The binder covered one face of a helix near the N-terminus of an acyltransferase from Lactobacillaceae. This surface consisted largely of aliphatic and aromatic side chains, interspersed with histidines and charged residues.

Target sequence: MEILHKLFDKIHMLYTYRILKMKYGKSVTFGNNVLWRKSLIVNVANGARVDIGDYCFFNNYCSLNSMEKIMIGHHTLFGENVKIYDHNHVFNKKNEYVVNQGFSTGKVIIGNNCWIGSNTVILKGSRIGNNCVIGAGCVISGEIPDGTIVKRKNNLIFESINFK

Starting minibinder, 86 residues: MDPFLRFSLRFMTKLFEILKELGRLSPAHERRMREFLAEFGRLAATFDANDPGDMRRMVAFAERYERYVMERFGDVPDSKLRRLLE

Predicted starting complex, target first:
């Protein structure tokens, strides 16, 4: 069973690779042996780029959204549903709708040999060093030094059901 | 030949041969598998990898083929399928 699944997964990955190269050309680069599961989305604005190093893996439903630059080192692993943005809407212009205020950008750099946990959002201007582990569900901004583990602090509230 | 087309054709052809050698193809299975190969041939004849419409049609074909194969032959053990990796 595993052999058939692997071969069909390879077909789906080849489809996605071809569409991305057709649409973006040199603005999207993949190193050797970059693999992904289903539904990898890559959006690149005119003049922007995405560069992915060797041996990276993207689990299901990841998206890379570039209006300036997203750079990912080699051997970095992404969980499911990781979202990367190097831009935000501008929203502080008086008497103007957000949709008409344009964007602010800040490149995103992710180092080598990282593990980015599922459901993580990486925001504009983030720089993640080498050998980092980002826990599931994190929202990352700013600089993360090499060799860092980032964890969410859980504030769970437990309440009994008041049965009627 | 486009690498996507070459990989797909090799895979479909090898799988057909293996299932036939294993005795897993009823006459109805064999007819349907040949129909898939014929449909692939028609799609491939005008295939342009730079045309999103052609790519969408080929992916839709691949999904139908996968569903058919997994429903009927998904129980074939990996030890019998090793030649697909060659």
């Amino acid at each position: 069973m595993e052999i058939l699944h692997k071969l069909f997964d390879k077909i789906h990955m080849l489809y996605t690779y071809r569409i991305l190269k057709m649409k973006y050309g040199k603005s999207v680069t993949f190193g050797n042996n970059v693999l992904w599961r289903k539904s990898l989305i890559v959006n690149v604005a005119n003049g922007a780029r995405v560069d992915i190093g060797d041996y990276c893996f993207f689990n299901n439903y990841c998206s890379l959204n570039s209006m300036e630059k997203i750079m990912i080192g080699h051997h970095t692993l992404f969980g499911e549903n990781v979202k990367i943005y190097d831009h935000n809407h501008v929203f502080n212009k008086k008497n103007e709708y957000v949709v008409n205020q344009g964007f602010s950008t800040g490149k995103v750099i992710i180092g080598n040999n990282c593990w980015i946990g599922s459901n993580t959002v990486i925001l504009k201007g983030s720089r993640i060093g080498n050998n980092c582990v980002i826990g599931a569900g994190c929202v990352i901004s700013g600089e993360i030094p090499d060799g860092t583990i980032v964890k969410r602090k859980n504030n769970l509230i437990f309440e009994s059901i008041n049965f009627k | 030949m486009d690498p996507f087309l070459r990989f797909s054709l090799r895979f479909m052809t090898k799988l057909f041969e293996i299932l036939k050698e294993l005795g897993r193809l009823s006459p109805a299975h064999e007819r349907r598998m040949r129909e898939f190969l014929a449909e692939f041939g028609r799609l491939a004849a005008t295939f342009d990898a730079n045309d999103p419409g052609d790519m969408r049609r080929m992916v839709a074909f691949a999904e139908r083929y996968e569903r058919y194969v997994m429903e009927r032959f998904g129980d074939v053990p990996d030890s019998k399928l090793r030649r697909l990796l060659e």

All structures and outcomes here were computed, not measured. Each step was compared with the parent sequence, the best design up to that point, and every mutation was in the binder.

## Step 1: V59L

V59, in binder helix 3, rested against target Y15. Changing it to leucine was predicted to boost binding, and this variant became the parent sequence. L59 reached target H12 as well as Y15, suggesting that the longer side chain filled the space better. Binder M55, R56 and E63 gained contacts with target M22, I19 and H12, respectively, while binder E66 lost its hydrogen bond to H12.

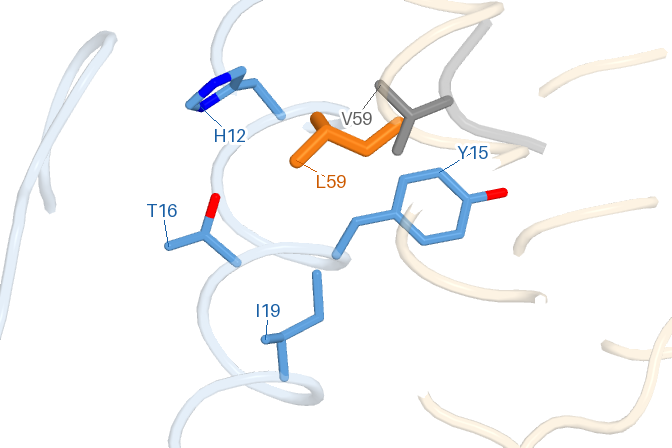
V59L, with the old side chain in gray, the new one in orange, and target H12, Y15, T16 and I19 in blue. Throughout, dashed lines are the polar contacts of just the one model drawn; the description keeps to bonds found in a majority of the models.

## Step 2: R56E

R56, also in helix 3, lay against target I19. With glutamate there, predicted binding was essentially unchanged, and arginine was retained. E56 only grazed I19, so neither that contact nor the positive charge seemed to matter much.

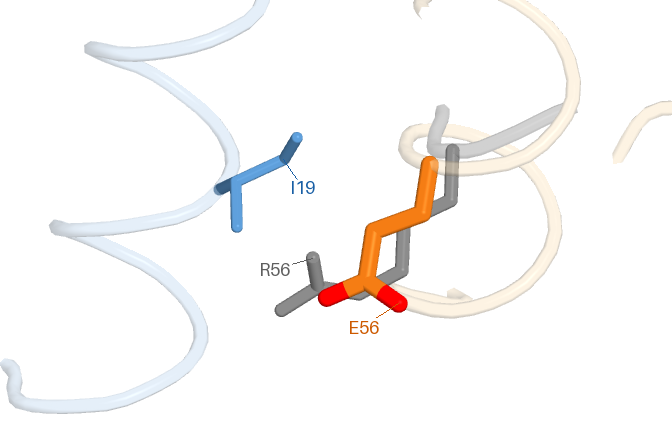
R56E beside target I19.

## Step 3: L59F

Phenylalanine replaced the leucine that touched target H12 and Y15. The variant ranked lower and was dropped. F59 met the same residues, but binder R56 lost target I19 and binder E63 lost H12. The ring may have been too bulky for helix 3 to sit closely, although helix 1 gained some contacts.

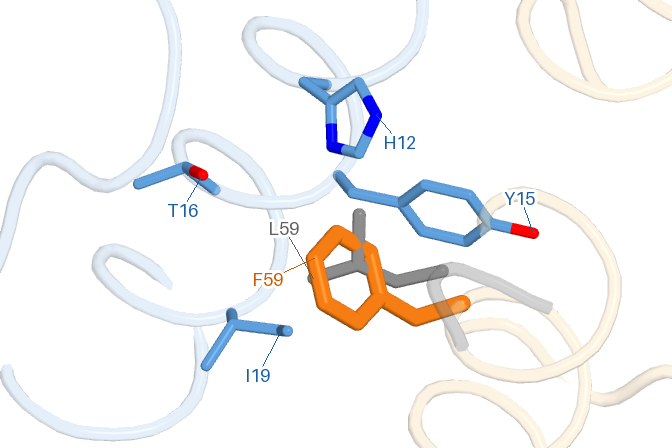
L59F with target H12, Y15, T16 and I19.

## Step 4: V76K

V76, in a binder loop, shared a backbone-to-backbone hydrogen bond with target M1. Lysine sharply reduced predicted binding, so valine stayed. The variant could not be placed reliably on the target, leaving the cause unclear, especially as lysine has the same backbone groups.

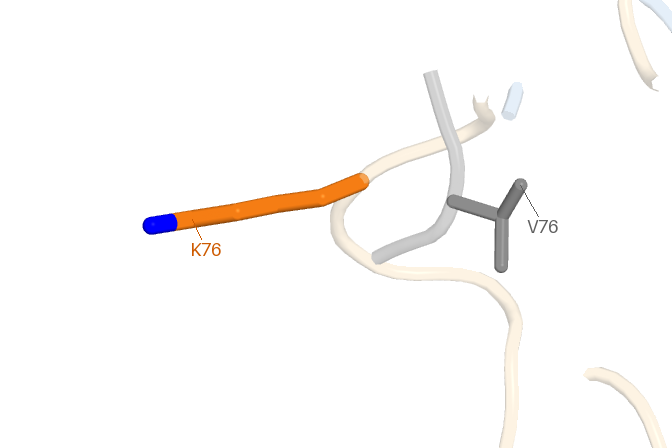
V76K, with the variant superimposed on the parent's pose.

## Step 5: L85P

L85, in helix 4, contacted target I3 and L7. The proline variant was a poorer predicted binder and was set aside. P85 kept only a marginal contact with L7, and binder L84 lost I3. Proline lacks leucine's reach and a backbone amide hydrogen, and probably loosened the end of the helix.

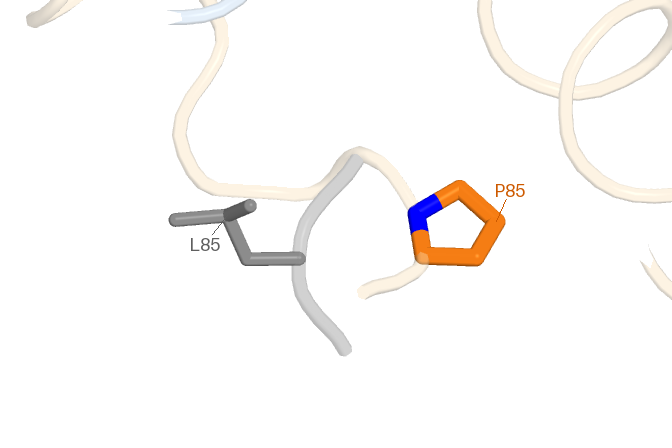
L85P, with the parent binder superimposed on the variant's pose.

## Step 6: L59Y

L59, against target H12 and Y15, was next changed to tyrosine. This was predicted to diminish binding, and leucine remained. Y59 still touched both residues and binder F7 gained target L14, but binder R56, M58 and E63 lost their contacts with target I19, Y15 and H12, respectively. Position 59 appeared to suit something larger than valine but smaller than these aromatics.

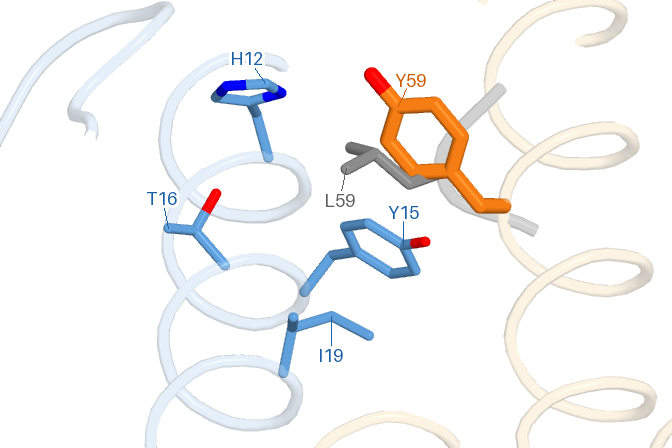
L59Y among target H12, Y15, T16 and I19.

## Step 7: M58A

M58, in helix 3, leaned on target Y15. The alanine variant ranked about level with the parent sequence, which was kept. A58 still touched Y15, so the rest of the methionine side chain probably added little.

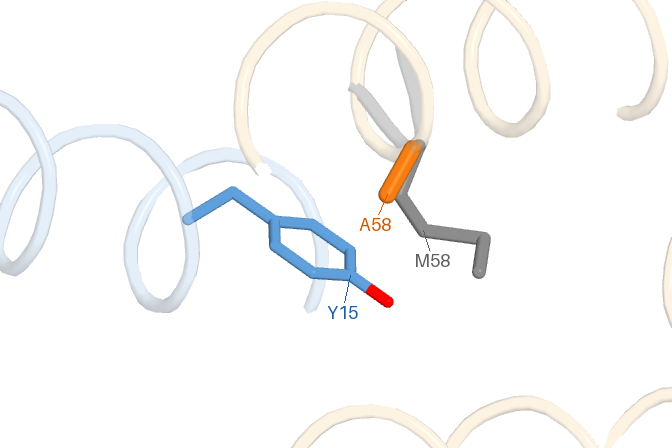
M58A next to target Y15.

## Step 8: E66K

E66, in helix 3, touched target F8 and formed a salt bridge with K38 in a target loop, while lying near the like-charged target D9. Reversing its charge reduced predicted binding, and the mutation was discarded. K66 kept the F8 contact but lost the salt bridge, and binder E63 no longer packed against target H12. The attraction to K38 likely outweighed any repulsion from D9.

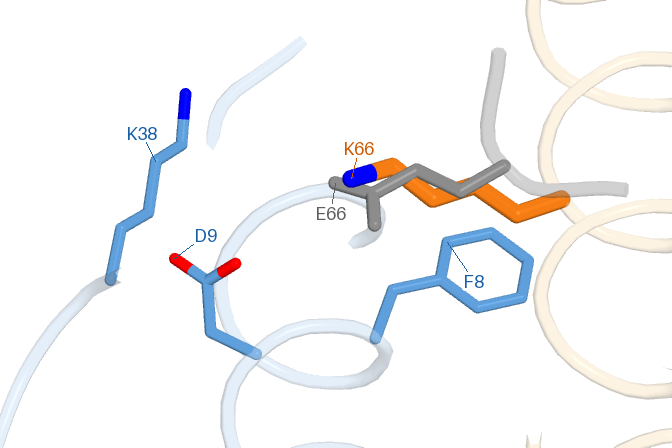
E66K with target F8, D9 and K38.

## Step 9: L5Y

L5, in helix 1, only brushed target Y15. Tyrosine here ranked lower and was not carried forward. Y5 made no consistent contact with the target, but losing so faint an interaction did not clearly explain the result.

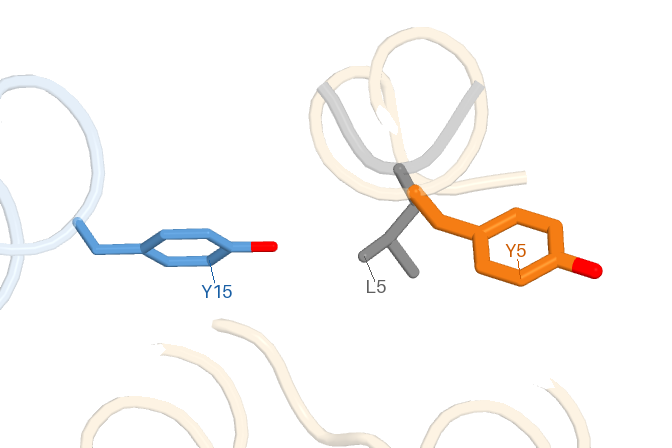
L5Y shown with target Y15.

## Step 10: E63D

E63, in helix 3, lay against target H12 and hydrogen-bonded to it. Shortening it to aspartate left predicted binding about the same, and the parent sequence stood. D63 scarcely reached H12, which suggested that this interaction was dispensable.

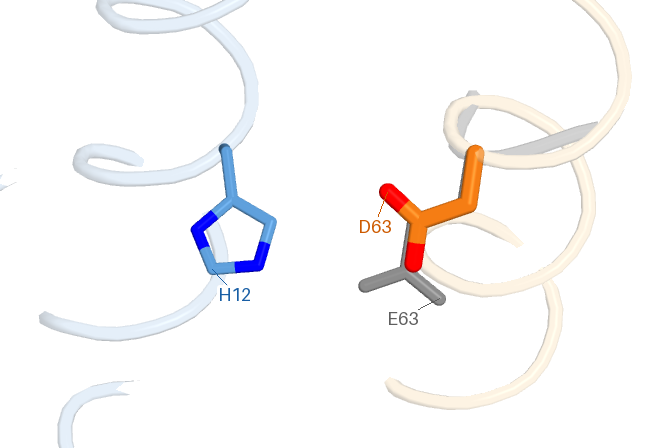
E63D beside target H12.

## Step 11: L81E

L81, in helix 4, nestled against target I3 and L4. The glutamate variant was a far poorer predicted binder and was rejected. No dependable model of the complex emerged, so its contacts were unknown. A plausible cause was the cost of burying a charge against hydrophobic side chains.

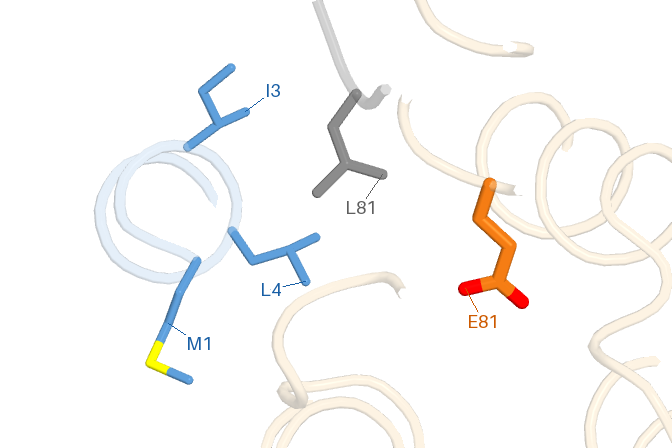
L81E superimposed on the parent's pose, with target M1, I3 and L4.

## Step 12: M55W

M55, in helix 3, sat among target Y15, R18, I19 and M22. Predicted binding was improved with tryptophan, which joined L59 in the parent sequence. W55 touched the same residues, and binder L5 now settled against target Y15. The broad indole ring probably covered this patch more fully than the slender methionine had.

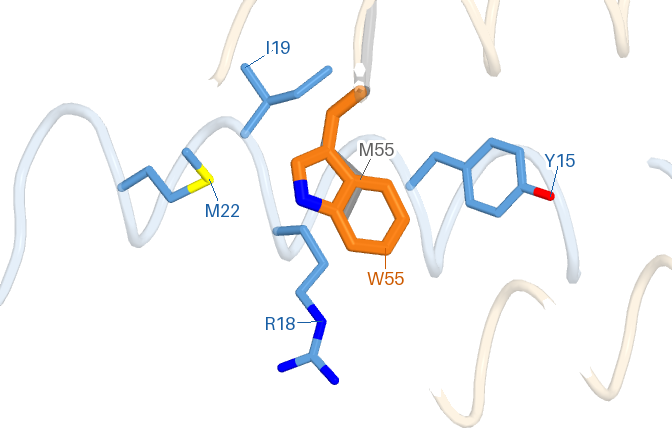
M55W with target Y15, R18, I19 and M22.

## Step 13: L15F

Binder L15, in helix 1, contacted target L4. Phenylalanine made no appreciable difference to predicted binding, so leucine was kept. F15 also contacted L4, and the site seemed to accept either hydrophobic side chain.

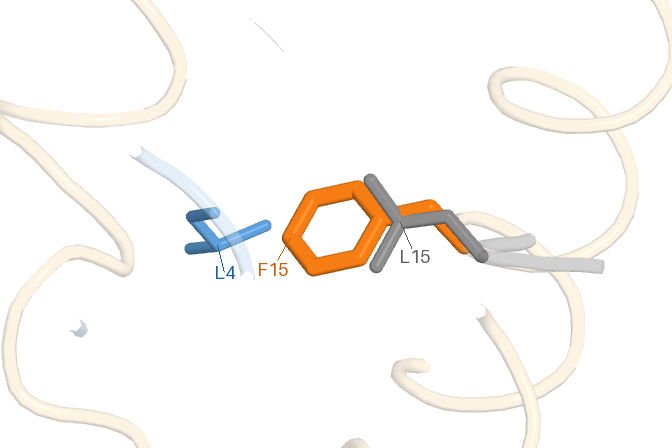
L15F next to target L4.

## Step 14: F7Q

Binder F7, in helix 1, lay across target K10 and I11. Glutamine was predicted to diminish binding and was not adopted. Q7 lost both contacts and only skimmed target L14. A smaller, polar side chain presumably could not replace the ring's packing against isoleucine and the hydrocarbon part of lysine.

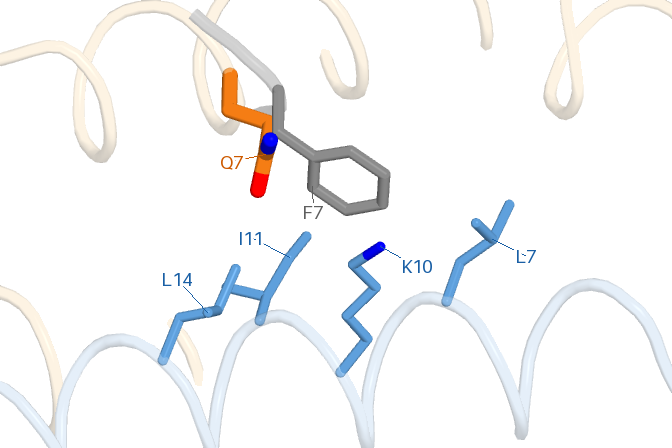
F7Q with target L7, K10, I11 and L14.

## Step 15: F4D

Binder F4, in helix 1, touched target L14, Y15 and R18. The aspartate variant ranked higher and became the parent sequence. D4 kept L14, gave up Y15 and formed a salt bridge with R18, which also paired with binder D2. Complementing the arginine's charge was apparently worth more than aromatic packing here.

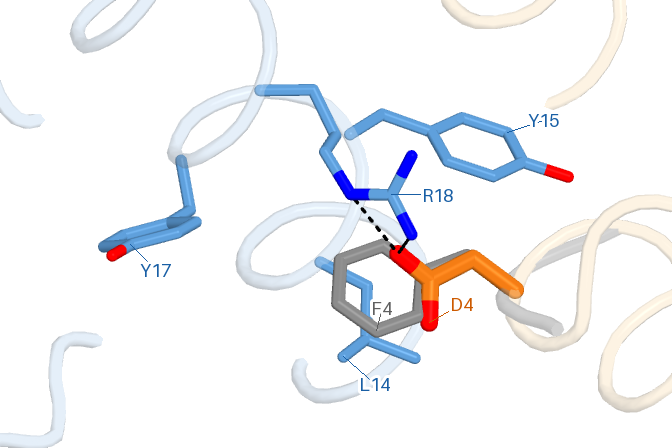
F4D with target L14, Y15, Y17 and R18.

## What the predictions favored

The best design was V59L+M55W+F4D, a far better predicted binder than the starting sequence, with a confidently modelled interface.

Final sequence: MDPDLRFSLRFMTKLFEILKELGRLSPAHERRMREFLAEFGRLAATFDANDPGDWRRMLAFAERYERYVMERFGDVPDSKLRRLLE

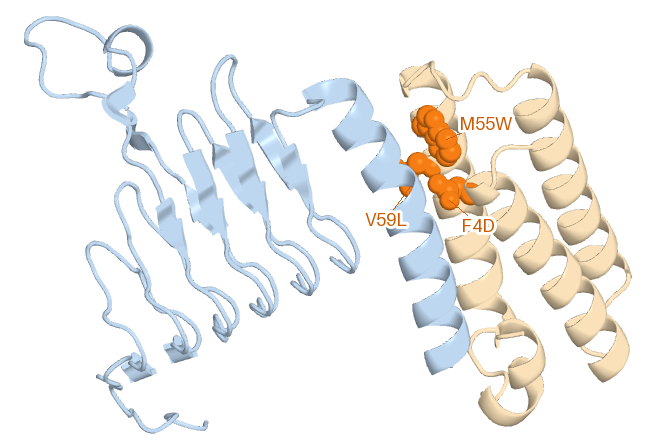
The final complex, with the target in pale blue, the binder in pale orange, and side chains that differ from the start as orange spheres.

The predictions favored hydrophobic coverage along the target helix, sized to each site. Tryptophan at binder position 55 suited the patch of target Y15, R18, I19 and M22, whereas position 59, against target H12 and Y15, preferred leucine to valine, phenylalanine or tyrosine. Binder F7 appeared to support the middle of the interface, and binder L81 and L85 the end around target I3. Binder F11, M70 and D78 also made extensive contacts, but were never varied.

Acidic side chains were favored where they met a basic partner: binder D4 with target R18, and binder E66 with target K38. Binder positions 15, 56, 58 and 63 each tolerated the one substitution tried.

The changes to avoid, by these predictions, were above all glutamate at binder position 81 and lysine at 76. Smaller penalties came with aromatic rings at 59, proline at 85, lysine at 66, glutamine at 7 and tyrosine at 5.